A glutamate on a helix of the target, a DUF2007 domain-containing protein from Acidaminobacter sp., placed a negative charge beside a patch of leucine and methionine. The starting nanobody laid its CDR3 loop across both.

Target sequence: MYKIPMNNPFEADLFASMLEAEGIPYTVVDHSSLVFDGLFQMTMGWGHVEVPEEFRDAAEVLRKNFDDYVKNRAESGV

Starting nanobody: QVQLVESGGGLVQAGGSLRLSCAASGFTSDVWRMEWYRQAPGKEREGVASIGNGGHGTRYADSVKGRFTISRDNAKNTVYLQMNSLKPEDTAVYYCNVYGRVAELVYGDYWGQGTQVTVSA

Modelled complex:
Amino acid sequence: MYKIPMNNPFEADLFASMLEAEGIPYTVVDHSSLVFDGLFQMTMGWGHVEVPEEFRDAAEVLRKNFDDYVKNRAESGV
Amino acid sequence: QVQLVESGGGLVQAGGSLRLSCAASGFTSDVWRMEWYRQAPGKEREGVASIGNGGHGTRYADSVKGRFTISRDNAKNTVYLQMNSLKPEDTAVYYCNVYGRVAELVYGDYWGQGTQVTVSA
């Protein structure tokens, strides 16, 4: 499984929707149950999306586009 | 080609209501992230409301919670912003933003032309 780190559930949700539209199978894995220890959250991050290795190249193309979009949204404040 | 057409703006008295529409075309699947932004004179553009695809929820700026409602009609690829209890502070140009699929593995972030909303005291 190829792992794609996500910073928050809103990013994971949107990226998963992109994978669904391309027909790429995926699993969302979050670490929210580990938030009890705040230091642990900082080292593990929010979570990630996993895709099968045969979809790695397609997922990376989507990730690049997604990163550009997220950067622009961080400037909007919503 | 992608086209976003906003409508529904206008002049309204404080306490009144308006409904904005944004019709989207040119995407190859259901649009996924549809949002409303606004920009008042001399201010930076700010997010107002967003609505996701399918099981994604809605989100609102604190200043509009309880007064504005975002919704979408997937059959028409159209997003709506119902604005109730309008205040002079809501005066701005309102912009539709859509992030969605335009081709296999190609996604774009698109903006409408804006529609003016003016709320008089």
């Amino acid at each position: 499984m190829y792992k794609i780190p996500m910073n928050n559930p809103f990013e994971a949700d949107l990226f998963a929707s992109m994978l669904e539209a391309e027909g790429i199978p995926y699993t969302v894995v979050d670490h929210s149950s580990l938030v009890f220890d705040g230091l642990f959250q900082m080292t593990m991050g929010w979570g990630h999306v996993e895709v099968p290795e045969e979809f790695r190249d397609a997922a990376e193309v989507l990730r690049k586009n997604f990163d550009d979009y997220v950067k622009n949204r961080a400037e909007s404040g919503v | 080609q992608v086209q976003l057409v906003e409508s529904g703006g206008g002049l309204v008295q404080a306490g009144g209501s308006l409904r904005l529409s944004c019709a989207a075309s040119g995407f190859t699947s259901d649009v996924w992230r549809m949002e409303w932004y606004r920009q008042a004179p001399g201010k930076e553009r700010e997010g107002v409301a967003s609505i996701g695809n399918g099981g994604h929820g809605t989100r609102y700026a604190d200043s509009v919670k309880g007064r504005f409602t975002i919704s979408r009609d997937n059959a028409k690829n159209t997003v709506y912003l119902q604005m109730n209890s309008l205040k002079p502070e809501d005066t701005a140009v309102y912009y539709c933003n859509v992030y969605g699929r335009v081709a296999e593995l190609v996604y774009g972030d698109y903006w409408g032309q804006g529609t003016q909303v003016t709320v008089s005291a």

Nothing was measured in a lab: structures and outcomes alike came from a predictive model. Numbering ran sequentially along each chain, without an antibody scheme, making that glutamate E22. Every substitution was made in the binder, and each trial was compared with the best design so far, the parent sequence.

Trial 1 made Y99→F and Y107→W in CDR3, and per the model, binding moved upward. F99 kept the packing against target L14, M18 and Y69 but gave up a hydrogen bond to N65. W107 lost tyrosine's bond to the target's M18 backbone, kept one to E22, and added packing against A21 and N65. Extra nonpolar surface may have suited this patch, though neither substitution could be credited alone. Both entered the parent sequence.

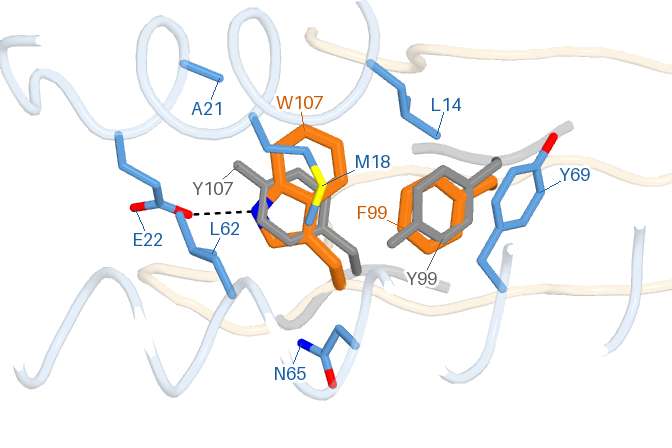
Y99→F and Y107→W, with old side chains gray, new ones orange, and target residues including M18, E22 and Y69 blue. Here and below, any dashes link polar atoms that lie close in one sampled model; the text follows the consensus of the predictions, so the two can differ.

In trial 2, the CDR3 substitutions F99→L and V106→K made predicted binding weaker. The smaller L99 reached target L14 and Y69 but no longer M18, and binder W107 lost its backbone hydrogen bond to target N65. Position 106 stayed peripheral, so poorer filling at 99 seemed the likelier cause. Neither was kept.

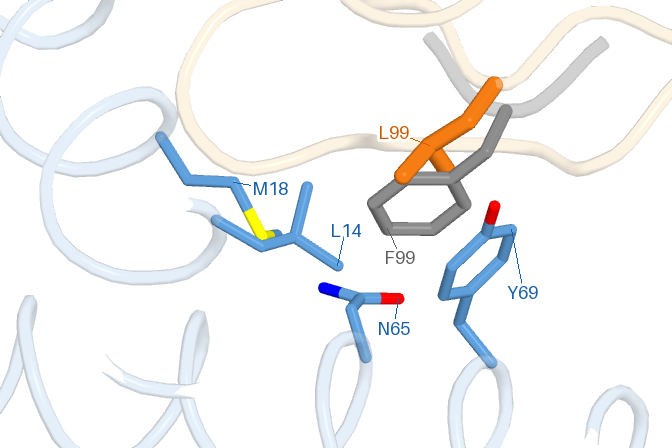
F99→L beside target L14, M18, N65 and Y69.

As for trial 3, S50→T in CDR2, modelled binding was essentially unaffected. Either small hydroxyl side chain only grazed target V78. Binder W107 again lost its backbone bond to target N65, suggesting that this bond mattered little. The parent sequence retained serine.

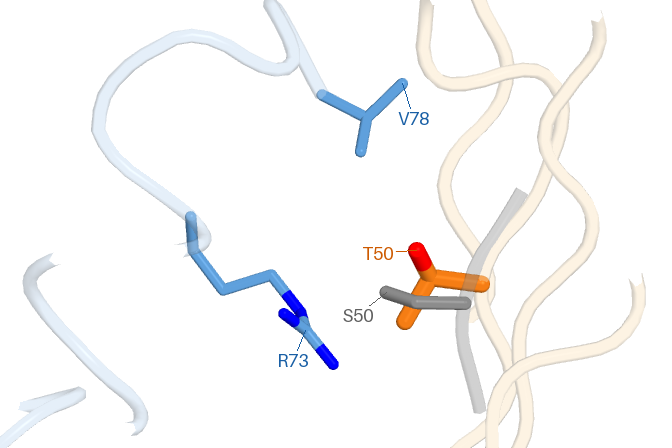
S50→T near target R73 and V78.

Trial 4 introduced W107→M and D109→L in CDR3, and the nanobody was predicted to bind better. M107 traded tryptophan's hydrogen bonds and broad packing for contact with target V61 and N65. L109 packed against target Y69, which aspartate had only brushed, plausibly giving that ring a better nonpolar partner. The pose shifted: binder S29 and W32 gained hydrogen bonds to target E22, while binder L105 let go of E22 and A58. The substitutions, their effects inseparable, both joined the parent sequence.

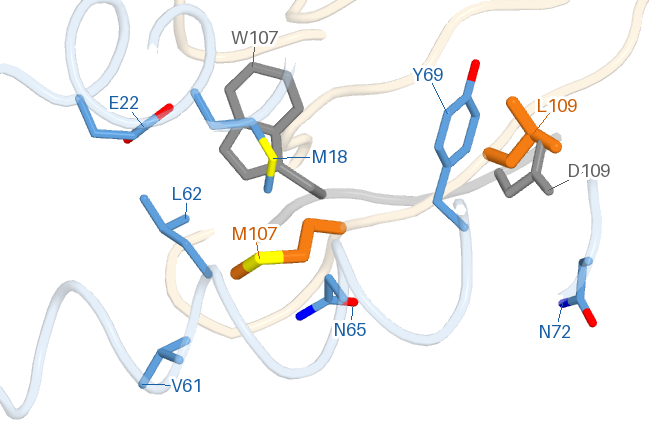
W107→M and D109→L among target residues including V61, N65 and Y69.

Trial 5 set the CDR3 variant E104→R against the parent sequence, and the variant was predicted to bind tighter. The glutamate had held no lasting contact, whereas arginine formed a salt bridge with target E22 and a hydrogen bond to its backbone. Replacing a like charge with an opposite one probably explained the gain. In CDR1, S29 and W32 left target E22, W32 settled against target L14 and S17, and D30 met target A21. R104 was carried forward.

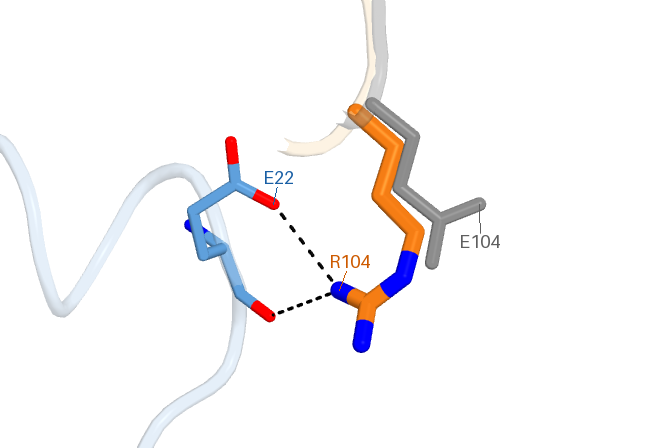
E104→R beside target E22, with the old binder laid onto the new pose.

After R104→W in trial 6, computed binding moved downward. Tryptophan lay against target E22 but made neither the salt bridge nor the backbone hydrogen bond, suggesting that bulk could not replace arginine's charged, hydrogen-donating tip. Arginine stayed.

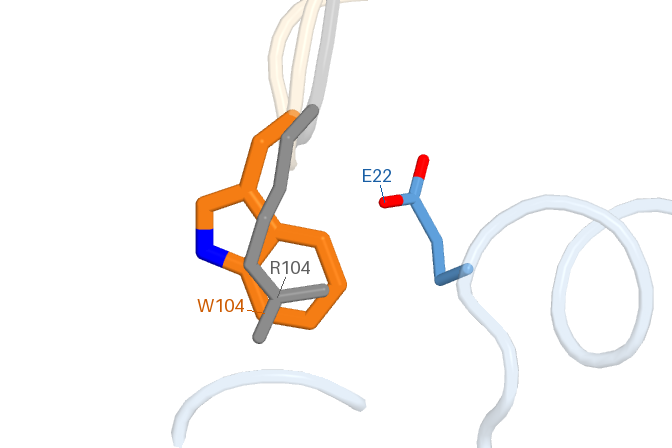
R104→W beside target E22.

In trial 7, D30→L in CDR1 and R101→G in CDR3 made predicted binding much weaker. L30 touched target A21 as aspartate had. Glycine, however, erased R101's packing against target A21 and E22 and its salt bridge to E22. That loss, perhaps with a floppier loop, was the more plausible cause. Both were discarded.

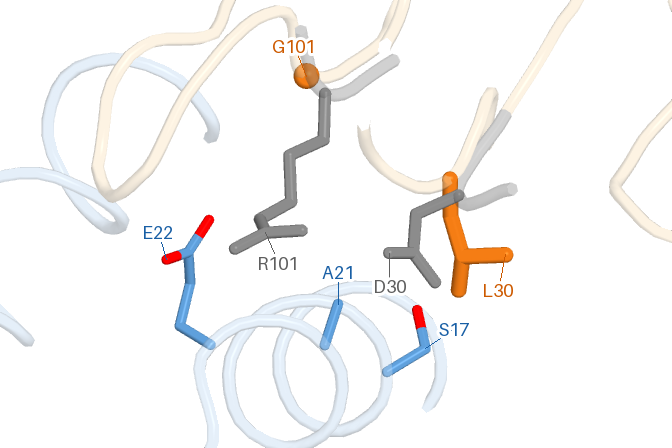
D30→L and R101→G near target S17, A21 and E22.

With trial 8's R104→K and G108→H in CDR3, modelled binding suffered badly. Lysine kept the charge yet only skimmed target E22, without arginine's bonds. H108 lost glycine's faint contact with target N65. Arginine's reach and forked tip may have mattered, and the loop may also have needed glycine's flexibility. The parent sequence stood.

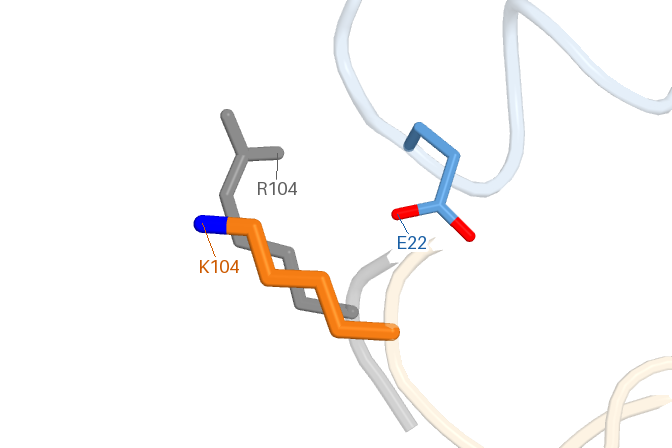
R104→K beside target E22.

Trial 9 combined framework E46→Q with R101→Y, and the nanobody was predicted to bind far worse. E46 had only brushed target S76, whereas R101 had a salt bridge to target E22 that neutral tyrosine could not form. The model could not place the variant reliably, so new contacts offered no explanation. Neither was retained.

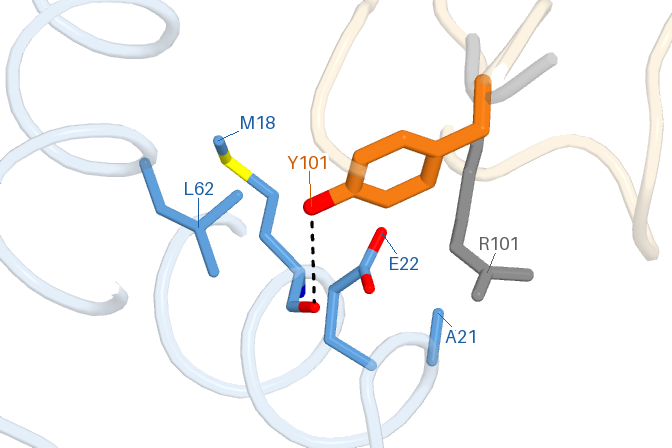
R101→Y with target M18, A21, E22 and L62.

Trial 10 compared framework V48→M plus CDR3 L105→F with the parent sequence, and predicted binding was weaker. Position 48 remained at the fringe of target V78. In the parent sequence, L105 again lay against target E22 and A58, with a backbone hydrogen bond to E22. Phenylalanine kept these and added target I24, V61 and L62. Binder R101 lost target A21 and binder L109 lost D68, so the ring may have displaced its neighbours. The pair was dropped.

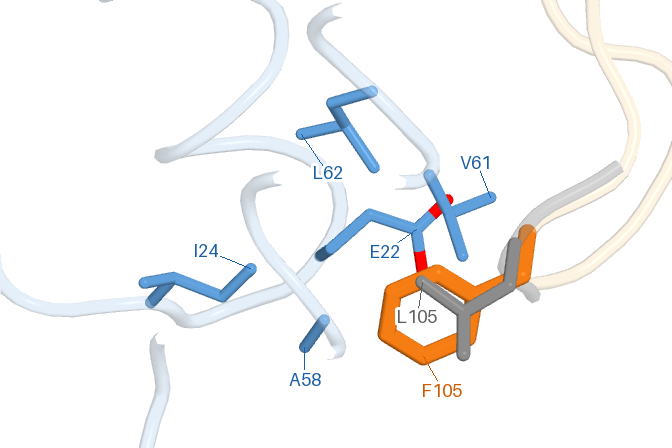
L105→F among target E22, I24, A58, V61 and L62.

Following G54→Y in CDR2 and N97→D in CDR3 in trial 11, computed binding moved downward. Position 54 had no stable target contact in either form, and D97 lost asparagine's slight touch on target N72. Binder R59 and L109 also slipped from target V78 and D68, respectively. These small changes did not clearly explain the result, and neither substitution was kept.

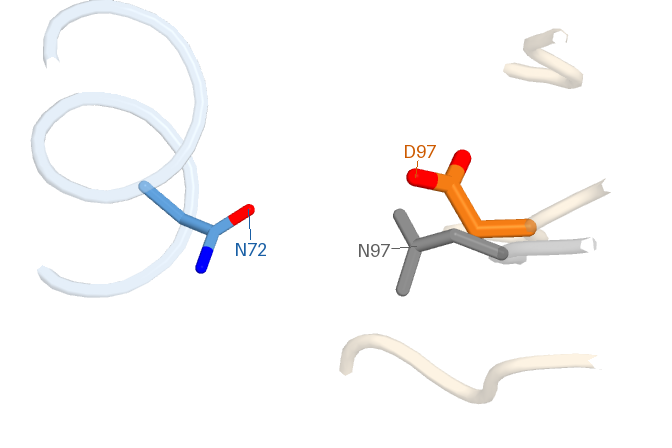
N97→D near target N72.

In trial 12, framework G47→S and CDR3 L109→F made predicted binding far weaker. G47 had formed a backbone-to-backbone hydrogen bond with target S76, while serine instead rested against V78. F109 kept target Y69 and N72 but lost D68. A side chain at 47 may have obstructed the close backbone approach, though the ring at 109 could also have contributed. Both were rejected.

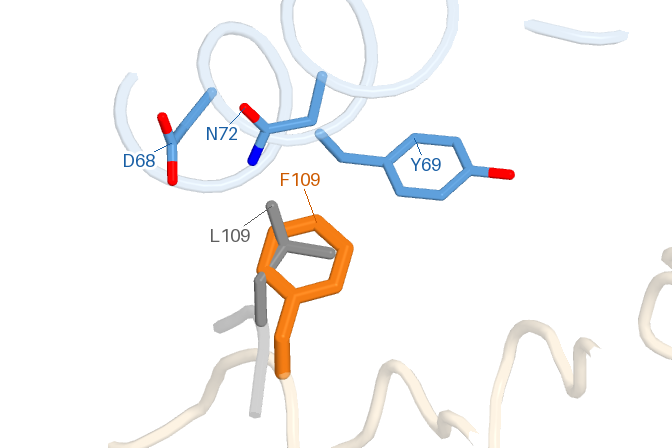
L109→F beside target D68, Y69 and N72.

As for G47→V with R101→M in trial 13, modelled binding suffered heavily. Valine likewise exchanged the bond to target S76 for contact with V78. Methionine still lay against target E22 but had no charge for a salt bridge. The pose shifted, taking binder W32 off target L14 and S17. Either lost polar interaction could have mattered, and the parent sequence was unchanged.

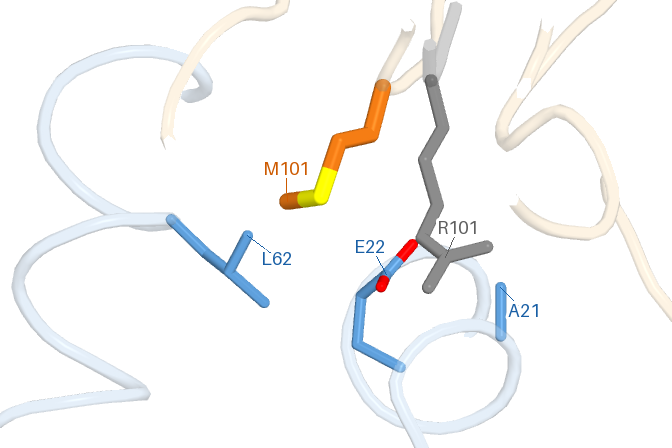
R101→M with target A21, E22 and L62.

Trial 14 introduced S50→V and L105→Y, and the nanobody was expected to bind worse. V50 reached target R73, where serine had only grazed Y69 and V78. Y105 added target V61 and L62 to leucine's contacts. Binder R33 gained a salt bridge to target D13, while binder L109 lost D68. These mostly added contacts did not explain the decline, although an aromatic ring at 105 had again accompanied one. Neither was adopted.

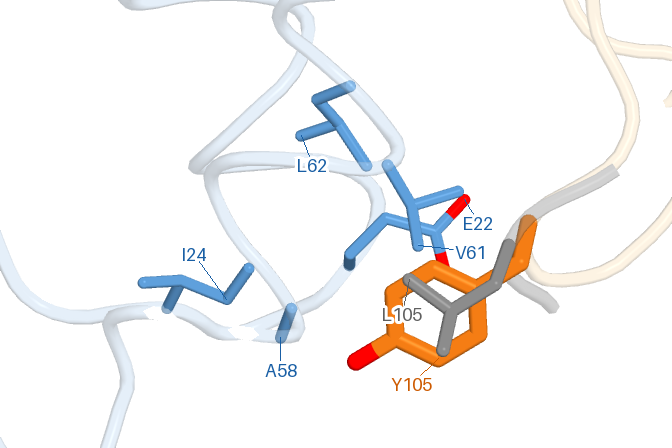
L105→Y among target E22, I24, A58, V61 and L62.

Trial 15 set G47→I with G108→Y against the parent sequence, and the variant was predicted to bind much more weakly. The glycines had bonded to target S76 and brushed N65, respectively. No dependable pose emerged, so crowding by the large replacements remained only an inference. Both glycines stayed.

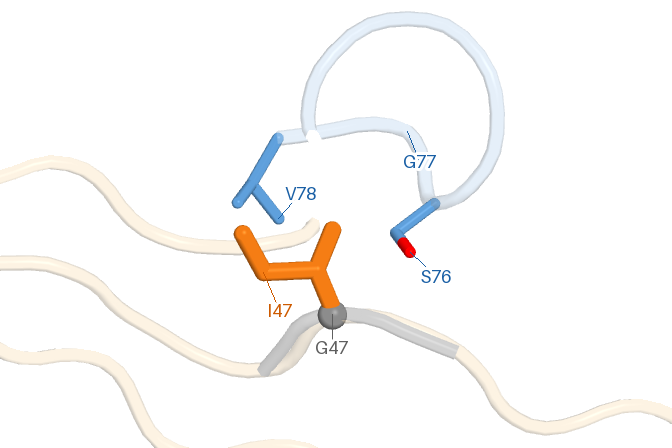
G47→I near target S76, G77 and V78, with the variant laid onto the earlier design's pose.

After F99→Y and R104→I in trial 16, binding moved downward in the model. Y99 preserved phenylalanine's packing and added hydrogen bonds to target N65 and the F66 backbone. The short, nonpolar I104 scarcely reached target E22, forfeiting arginine's bonds. That loss probably outweighed anything the hydroxyl offered, consistent with trial 6. The pair was set aside.

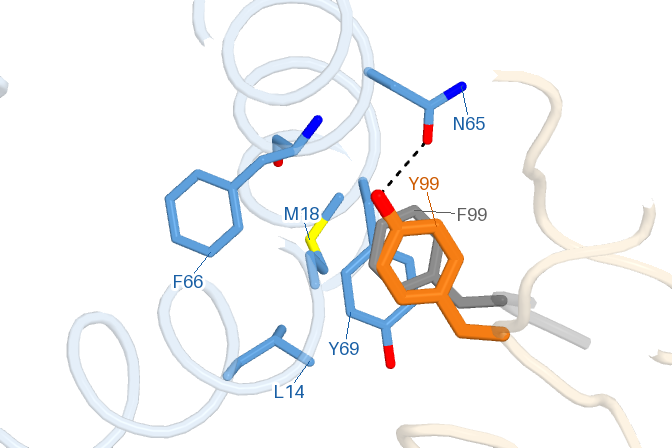
F99→Y among target L14, M18, N65, F66 and Y69.

In trial 17, M107→Y alone made predicted binding much weaker. Methionine had packed against target E22, L62 and N65. Tyrosine kept these, reached M18, and added hydrogen bonds to E22, N65 and the M18 backbone. Elsewhere, binder D30, W32 and E35 lost their packing against target A21, M18 and Y69, respectively. The rigid ring seemed to gain local contacts at the expense of the wider fit. Methionine was retained.

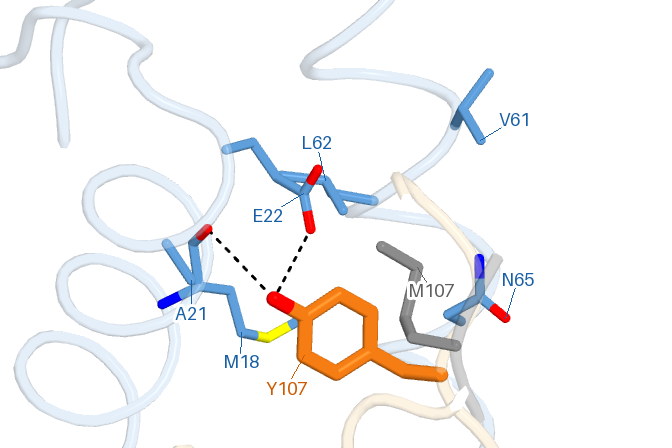
M107→Y among target M18, A21, E22, V61, L62 and N65.

With S50→P and L109→H in trial 18, computed binding suffered severely. Proline met target R73 more closely than serine had, but removed a backbone hydrogen donor and may have strained the start of CDR2. The more polar H109 kept target Y69 and N72 while losing D68. The contacts alone did not explain so large a drop, and neither substitution was kept.

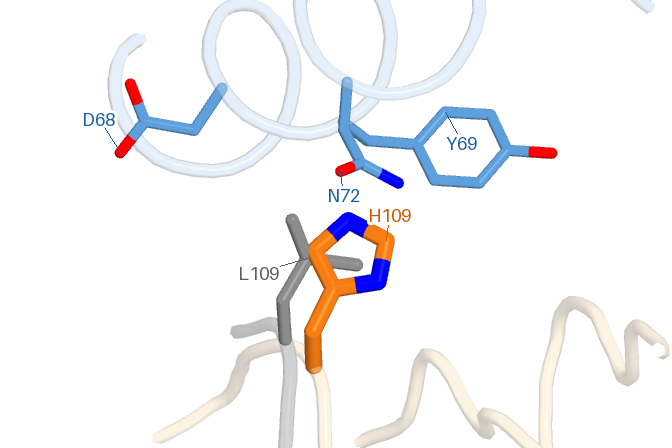
L109→H beside target D68, Y69 and N72.

Trial 19 paired F99→I with R101→Y, and the nanobody was predicted to bind far worse. This removed both the ring lying against target L14, M18, N65 and Y69 and the charge paired with E22. As in the other trial containing Y101, the placement was too uncertain to interpret. Both were discarded.

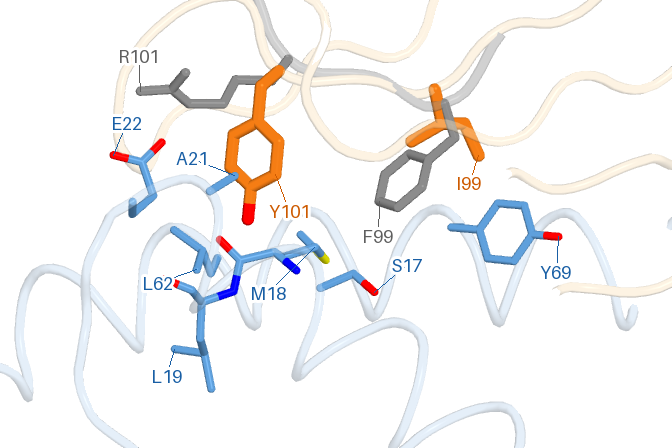
F99→I and R101→Y near target residues including M18, E22 and Y69, with the variant laid onto the earlier design's pose.

The best design overall came from trial 5 and carried Y99→F, E104→R, Y107→M and D109→L. It was predicted to bind far better than the starting nanobody, with a confidently modelled interface.

Final sequence: QVQLVESGGGLVQAGGSLRLSCAASGFTSDVWRMEWYRQAPGKEREGVASIGNGGHGTRYADSVKGRFTISRDNAKNTVYLQMNSLKPEDTAVYYCNVFGRVARLVMGLYWGQGTQVTVSA

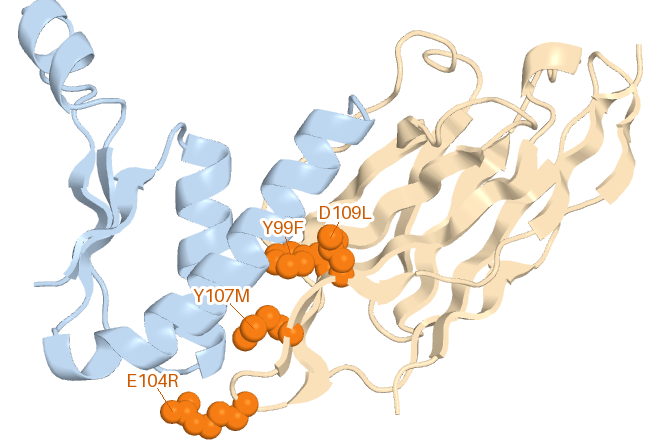
The whole final complex, with the target pale blue, the binder pale orange, and side chains that differ from the start as orange spheres.

The predictions favored a binder that met target E22 with arginines and covered the neighbouring helical surface with nonpolar side chains. Single substitutions supported binder R104, while R101 was replaced only in paired substitutions, each with a large decline. The preferred packing came from binder F99 against target L14, M18 and Y69, L105 against A58, flexible M107 against L62 and N65, and L109 against D68, Y69 and N72. Binder W32, never varied, covered target L14, S17 and M18, and framework G47 bonded to the target's S76 backbone.

The predictions disfavored replacing either arginine, or restoring tyrosine at binder position 107 in this setting. With less certainty, because the substitutions came in pairs, they also disfavored losing the ring at 99, placing rings at 105 or 109, proline at 50, and side chains at glycines 47 and 108. Added contacts were a poor guide by themselves, as several variants gained them locally while losing others and binding worse in the model.